Stepwise mutation of a nanobody against a KH domain from Kluyveromyces lactis

The target was a KH domain of heterogeneous nuclear rnp K-like protein 2 from Kluyveromyces lactis. The site comprised a surface of beta strands and an adjoining loop.

Target sequence: IGNLRLICTNPQISSVIGQQGAKIKKLIETHTVKLVASKHFLPDSKDRVLEIQGFPTSVANCINEI

Starting nanobody (VHH) sequence: QVQLQESGGGLVQAGGSLRLSCAASGITLRNNVVAWYRQTPGKQRERIAIIVNENLDHYVDSVKGRFTISRDDAKNTMYLQMNSLIPEDTAVYYCNLAVVRGGSTTAFWGRGTQVTVSS

Co-folded model of the target and the binder:
């Protein structure tokens, strides 16, 4: 099981989530990954963490579509 | 009980180098997000270097090419190698450990170490 973290801005997170979570749900289903965006910023910043877990190839494919 | 303890700060002449260390206890650095921040009086604390994955590090432009963040998970210690120091690097430097789980982020901070760069 691979695990990867990305540092993302709020607009980047919004783009991954999509309206009413439609895009993130589709990404999870399409790639068979766990995809979770942090609710809070990293300390003293406007950066959030997007965490992707799954088989290494599934994680890689998910990242390429993002 | 989680503790982060910085060491290696001090006074150094411009152009010099300094290596900061941050030893962690009560929590492991492995699989967590580690970073160095700095703060000058009257300004917001700034994240200058971060490791979000095993070997993925990121820096602000003002330190890129001069500072290097690293960690030794076996010693449970993170480091900041600071080269080609300039007076603008004078600040209190803090190590930070962020635990990111299921969308939550919990942060732990060291007490800070003063770095003073004289011209």
């Amino acid at each position: 099981i691979g695990n990867l973290r990305l540092i993302c801005t709020n607009p980047q997170i919004s783009s991954v989530i999509g309206q009413q979570g439609a895009k993130i749900k589709k990404l999870i289903e399409t790639h068979t990954v766990k995809l979770v965006a942090s609710k809070h910023f990293l300390p003293d910043s406007k950066d959030r963490v997007l965490e992707i877990q799954g088989f290494p190839t599934s994680v890689a494919n998910c990242i390429n579509e993002i | 009980q989680v503790q982060l303890q910085e060491s290696g700060g001090g006074l150094v002449q411009a152009g010099g180098s300094l290596r900061l260390s941050c030893a962690a206890s009560g929590i492991t650095l492995r699989n967590n997000v580690v970073a160095w921040y700095r703060q000058t009086p009257g300004k917001q604390r700034e994240r200058i270097a971060i490791i979000v994955n095993e070997n993925l590090d990121h820096y602000v432009d003002s330190v890129k090419g001069r500072f290097t963040i690293s960690r030794d998970d076996a010693k449970n210690t993170m480091y900041l190698q600071m080269n080609s120091l300039i007076p603008e690097d004078t600040a209190v430097y803090y190590c930070n450990l962020a635990v990111v789980r299921g969308g939550s982020t919990t942060a732990f901070w060291g007490r800070g170490t003063q770095v003073t760069v004289s011209s």

All structures and outcomes were predictions drawn from modeled interfaces, not measurements. Residues were numbered sequentially along each chain rather than by an antibody scheme.

Initially, the binder's CDR1 and CDR2 loops met the target strand carrying Arg5 and Ile7, while CDR3 reached target Val49 and Lys39. In the binder's framework, Tyr37 and Trp109 lay against target Pro43, and Arg45 and Arg47 formed salt bridges with target Asp44 and Asp47, respectively. Each step mutated the working design, meaning the best binder so far.

Step 1 changed valine 52 to alanine in CDR2 and alanine 107 to histidine in CDR3. The valine had rested on target Arg5 and Ile7, while the alanine had grazed target Pro43. The variant ranked lower and could not be placed reliably on the target. Shortening residue 52 may have removed useful nonpolar contact.

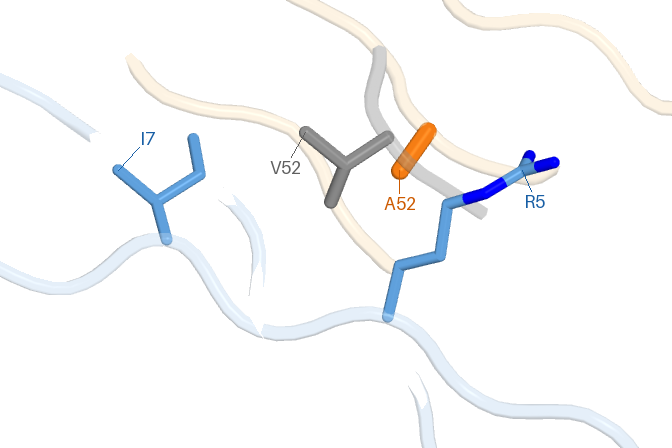
Valine 52 to alanine, overlaid on the earlier design's pose, with the old side chain gray, the new one orange, and target Arg5 and Ile7 blue. In every panel, a dashed line is a polar contact in that particular model; the description keeps to bonds found in a majority of the models.

Step 2 changed asparagine 31 to leucine in CDR1 and glycine 102 to lysine in CDR3. The asparagine's backbone had hydrogen-bonded to target Arg5, and the glycine had brushed target Val36. The pair was predicted to be tolerated but was not kept. Leucine preserved the bond, which needed no particular side chain, and lysine found no stable partner. The binder gained packing around target Pro43 but lost its bond to target Lys39.

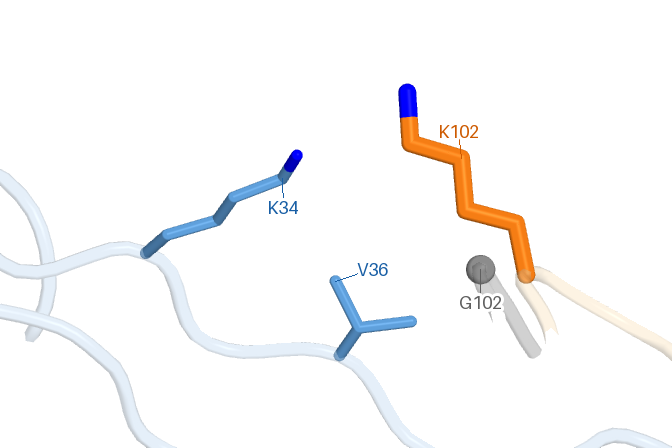
Glycine 102 to lysine, with target Lys34 and Val36.

Step 3 combined asparagine 32 to arginine in CDR1 with alanine 98 to tryptophan in CDR3, replacing residues in faint contact with target Arg5 and Leu42, respectively. The rank hardly moved, and the working design stayed. Arginine made no lasting contact, while tryptophan spread over target Ser38, Leu42, Pro43 and Val49. Binder Val100 lost its contact with that valine, perhaps offsetting the gains.

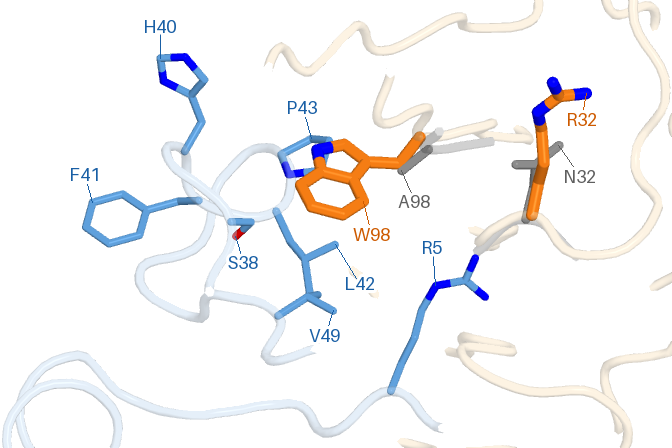
Alanine 98 to tryptophan and asparagine 32 to arginine, with target residues including Arg5, Leu42, Pro43 and Val49.

Step 4 changed asparagine 53 to lysine in CDR2 and asparagine 96 to serine in CDR3. The first had lain against target Leu4 and Arg5, bonding to the arginine's backbone, and the second had skimmed target Pro43. This variant underperformed in silico and gave no dependable binding geometry. A positive charge beside target Arg5 was a plausible cause.

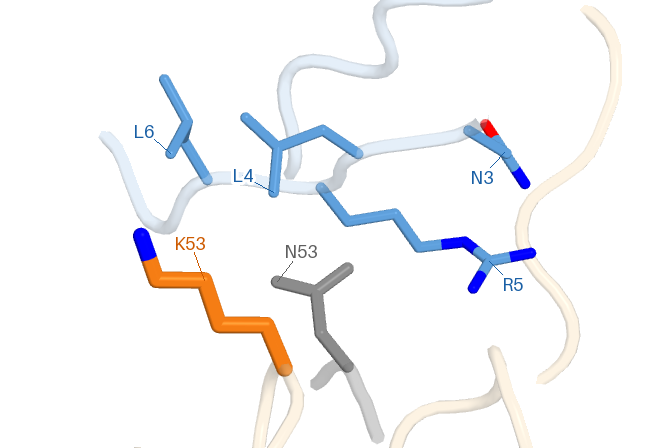
Asparagine 53 to lysine, with target Asn3, Leu4, Arg5 and Leu6.

Step 5 introduced valine 52 to aspartate, at the contact with target Arg5 and Ile7, and glycine 103 to glutamate, where CDR3 bonded backbone to backbone with target Lys39. Together they were expected to hurt. The complex could not be modeled with confidence, but burying a charge against isoleucine or losing glycine's flexibility could each have been costly.

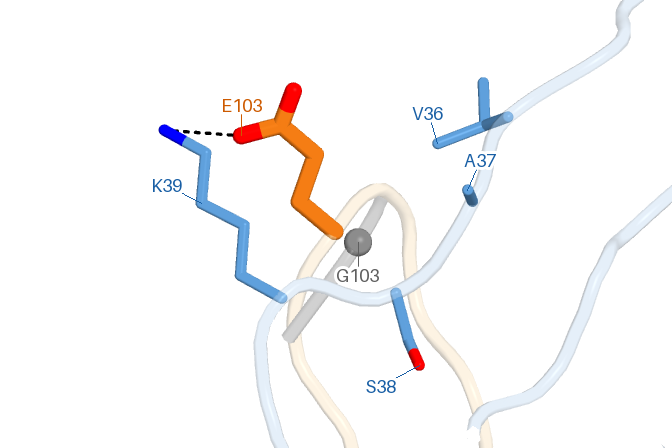
Glycine 103 to glutamate, with target Val36, Ala37, Ser38 and Lys39.

In step 6, CDR3 received valine 100 to phenylalanine and glycine 102 to isoleucine. The valine had sat against target Val49, and the glycine had just reached target Val36. The design ranked lower, with no clear placement on the target. The added bulk may have disturbed the fit of this loop.

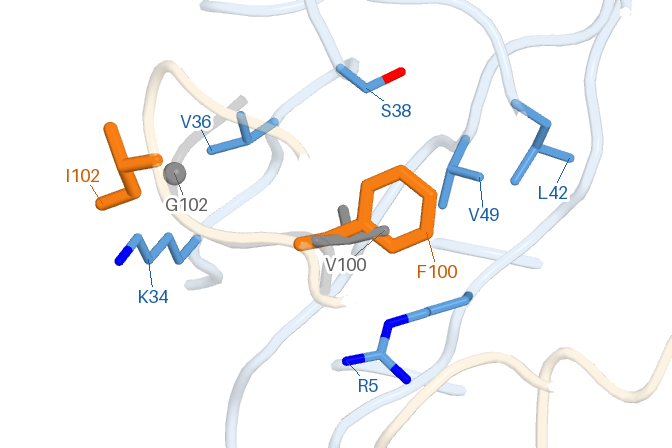
Valine 100 to phenylalanine and glycine 102 to isoleucine, with target residues including Val36 and Val49.

Step 7 changed asparagine 32 to aspartate and valine 33 to glutamate in CDR1. Both had met target Arg5, the asparagine only lightly. The mutations were predicted to be damaging, and the binder's position was uncertain. Although acids might seem natural partners for arginine, the valine's nonpolar packing may have mattered more.

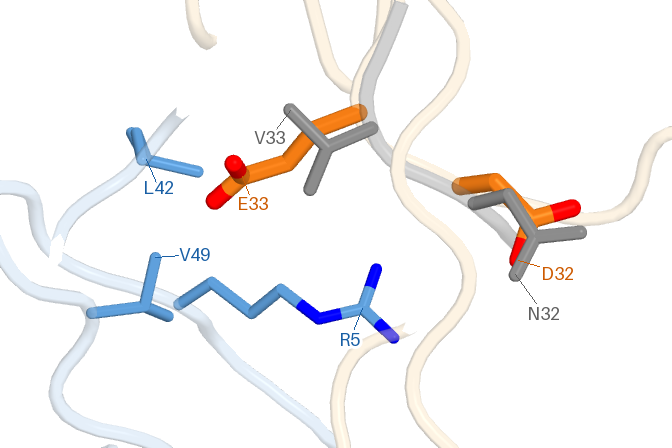
Valine 33 to glutamate and asparagine 32 to aspartate, overlaid on the earlier design's pose, with target Arg5, Leu42 and Val49.

Step 8 changed glycine 102 to asparagine and threonine 105 to isoleucine in CDR3. The glycine had grazed target Val36, and the threonine target Ser38, His40 and Phe41. The variant ranked far higher and became the working design. Isoleucine settled against target Ser38 and Leu42, asparagine lightly met target Lys34, Val36 and Glu51, and binder Val100 gained contact with that glutamate. Hydrophobic packing on the leucine was a likely contributor, although neither mutation was tested alone.

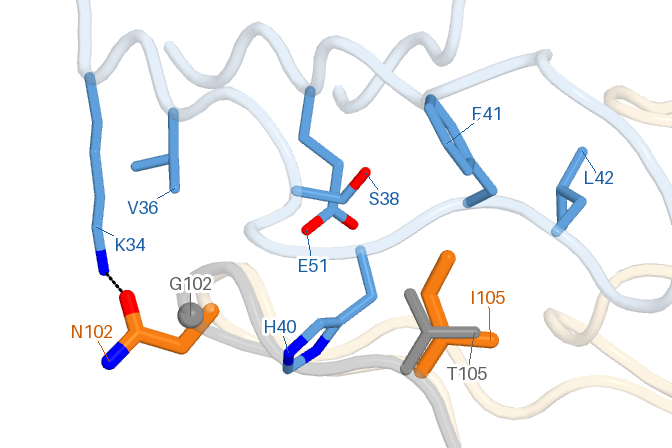
Threonine 105 to isoleucine and glycine 102 to asparagine, with target residues including Lys34, Ser38, Leu42 and Glu51.

Step 9 paired glutamate 54 to isoleucine, at a CDR2 position without a stable target contact, with isoleucine 105 to aspartate, at the contact with target Ser38 and Leu42. The pair was predicted to be highly damaging. Residue 54 stayed unengaged. Aspartate bonded to the backbone of target Lys39 and His40 but left Leu42, and binder Gly103 lost its backbone bond. The new polar contacts apparently could not replace hydrophobic packing.

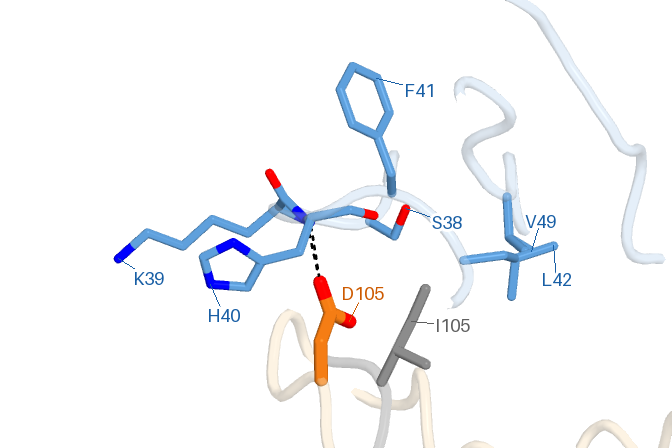
Isoleucine 105 to aspartate, with target residues including Ser38, Lys39, His40 and Leu42.

Step 10 made the mutations asparagine 96 to valine and valine 100 to phenylalanine. The asparagine had brushed target Pro43, while the original valine had contacted target Val49 and Glu51 and bonded through its backbone to target Arg5. The result underperformed in silico. Residue 96 had no steady partner, and phenylalanine added target Ser38 but lost the backbone bond, suggesting that the ring shifted the loop.

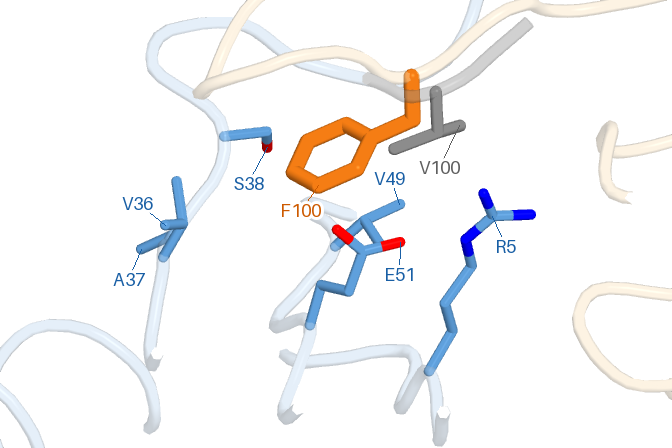
Valine 100 to phenylalanine, with target residues including Arg5, Ser38, Val49 and Glu51.

Step 11 changed asparagine 53 to phenylalanine, beside target Leu4 and Arg5, and glycine 103 to aspartate, at the backbone bond to target Lys39. It ranked far lower. Phenylalanine reached target Asn3 but gave up asparagine's hydrogen bond, and binder Val100 lost its bond to target Arg5. Aspartate kept the backbone bond and added a salt bridge to the lysine. These contacts did not readily explain so large a drop.

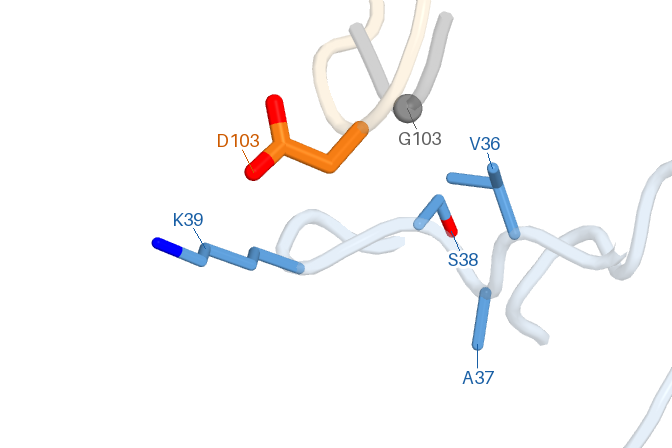
Glycine 103 to aspartate, with target Val36, Ala37, Ser38 and Lys39.

Step 12 changed valine 100 to glycine and arginine 101 to asparagine in CDR3. The valine had engaged target Arg5, Val49 and Glu51, and the arginine had skimmed that glutamate. These mutations were expected to hurt considerably. Neither new residue held a target contact, consistent with a need for side-chain packing at position 100.

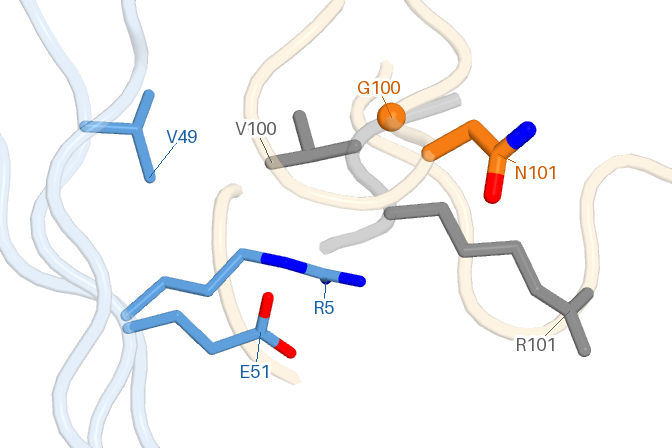
Valine 100 to glycine and arginine 101 to asparagine, with target Arg5, Val49 and Glu51.

Step 13 combined isoleucine 50 to tyrosine, where CDR2 covered target Ile7, with isoleucine 105 to valine, at target Ser38 and Leu42. The variant underperformed in silico. Tyrosine still met target Ile7, but binder His58 lost its packing there, as did binder Val33 on target Arg5. The new valine kept target Leu42 and exchanged Ser38 for His40. Crowding by the ring or valine's shorter reach could have been responsible.

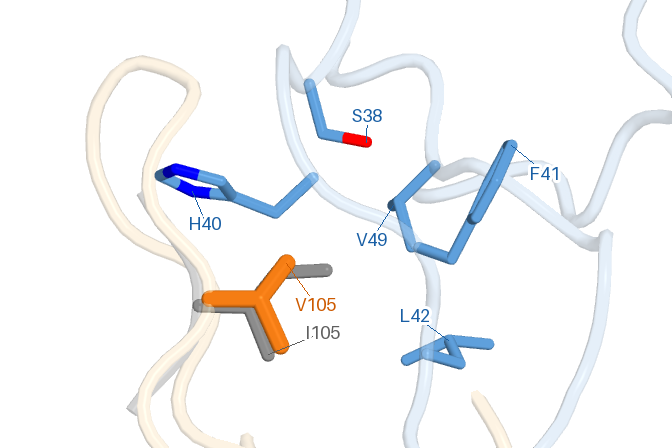
Isoleucine 105 to valine, with target residues including Ser38, His40 and Leu42.

Step 14 changed asparagine 32 to aspartate, at the fringe of target Arg5, and histidine 58 to isoleucine, where CDR2 leaned on target Ile7. The combination was predicted to be tolerated and was not carried forward. Each new residue touched the same partner only lightly. Tolerance of this aspartate suggested that glutamate at position 33 had been the greater liability in step 7.

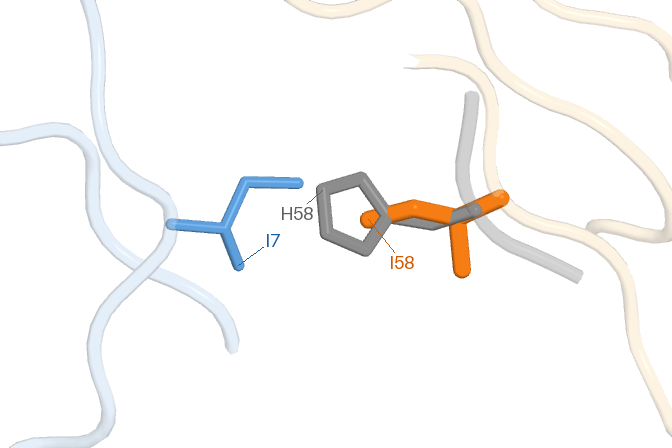
Histidine 58 to isoleucine, with target Ile7.

Step 15 changed asparagine 102 to glycine and isoleucine 105 to proline. The asparagine had grazed target Lys34, Val36 and Glu51, and the isoleucine had rested on target Ser38 and Leu42. The design ranked much lower and yielded no reliable complex. Because the starting binder had accommodated this glycine, proline's constraint on the backbone was the likelier cause.

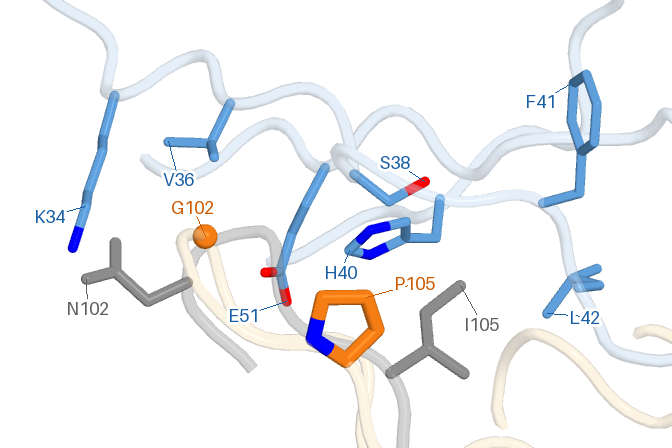
Isoleucine 105 to proline and asparagine 102 to glycine, with target residues including Lys34, Ser38, Leu42 and Glu51.

Step 16 joined asparagine 31 to aspartate, at a backbone bond to target Arg5, with isoleucine 105 to aspartate, at target Ser38 and Leu42. This was predicted to be severely damaging, and no convincing arrangement emerged. As in step 9, charge in place of a hydrophobic contact was the leading suspect.

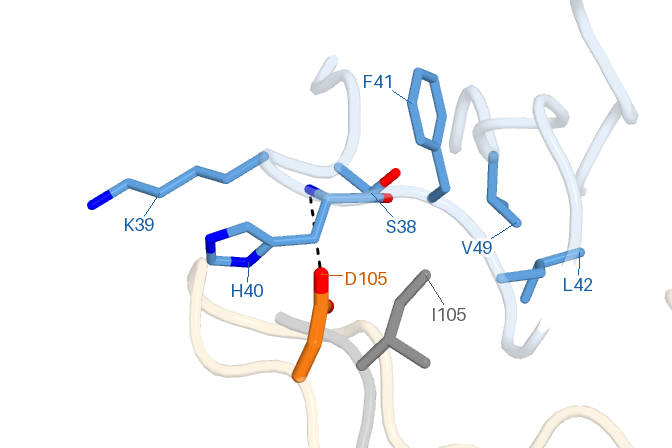
Isoleucine 105 to aspartate, shown among target residues including Ser38, Phe41, Leu42 and Val49.

Step 17 changed asparagine 31 to glutamate and glycine 103 to glutamate, whose backbones had bonded to target Arg5 and Lys39, respectively. The pair was expected to hurt. Both bonds survived and a salt bridge to the lysine formed, but binder Val100 lost its bond to target Arg5 and its packing on target Glu51. Replacing glycine may have strained CDR3.

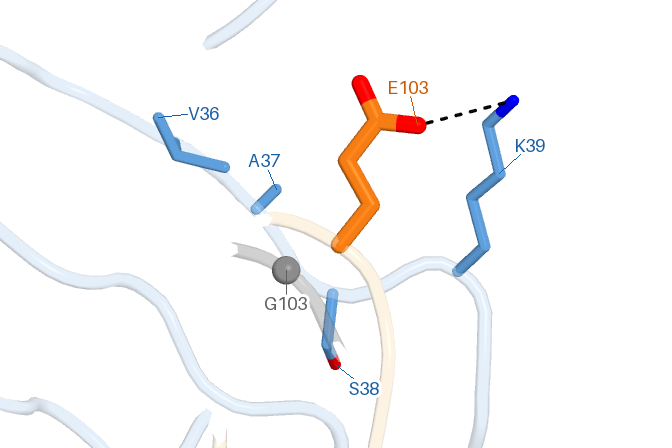
Glycine 103 to glutamate, beside target Val36 through Lys39.

Step 18 changed valine 52 to isoleucine and asparagine 53 to phenylalanine. The valine had contacted target Arg5 and Ile7, and the asparagine target Leu4 and Arg5. The variant outperformed the working design in silico and replaced it. Isoleucine added packing on target Leu6 and Val49 and a backbone bond to target Arg5, while phenylalanine covered target Asn3, Leu4 and Arg5. Binder Gly103 gained a bond to target Glu51. Broader packing probably outweighed the hydrogen bonds lost at binder positions 53 and 100. The same phenylalanine had appeared in step 11, pointing to aspartate 103 as the likelier problem there.

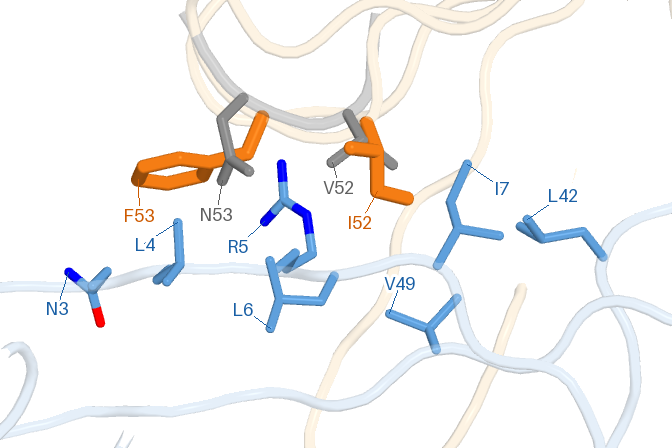
Valine 52 to isoleucine and asparagine 53 to phenylalanine, with target Asn3 through Ile7, Leu42 and Val49.

The best design overall carried Ile52, Phe53, Asn102 and Ile105, and ranked far higher than the start. Its interface was predicted with moderate confidence, and in that model binder Asn102 hydrogen-bonded to target Lys34 and, through its backbone, to target Glu51.

Final sequence: QVQLQESGGGLVQAGGSLRLSCAASGITLRNNVVAWYRQTPGKQRERIAIIIFENLDHYVDSVKGRFTISRDDAKNTMYLQMNSLIPEDTAVYYCNLAVVRNGSITAFWGRGTQVTVSS

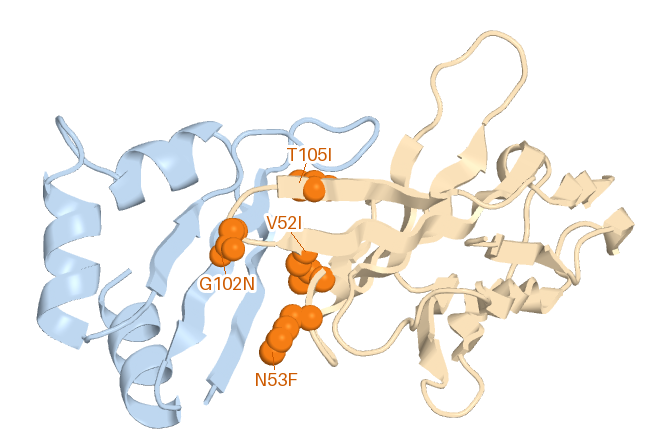
The final complex, with the target pale blue, the binder pale orange, and side chains that differ from the start as orange spheres.

Overall, the predictions favored hydrophobic coverage of two target regions. Binder Val33, Ile50, Ile52 and Phe53 covered the strand around target Arg5 and Ile7, while medium-sized branched side chains at binder positions 100 and 105 met target Val49 and Leu42. They also favored keeping glycine at 103, with a modest polar residue such as asparagine at 102. Binder positions 31, 32, 58 and 98 accepted some substitution, and the framework residues facing target Pro43, Asp44 and Asp47 were never varied.

Because mutations came in pairs, these preferences remained inferences. The predictions argued against a smaller or charged residue at binder position 52, lysine at 53, glycine or phenylalanine at 100, proline at 105, and acids at 33, 103 or 105, even where an acid gained a salt bridge or hydrogen bonds.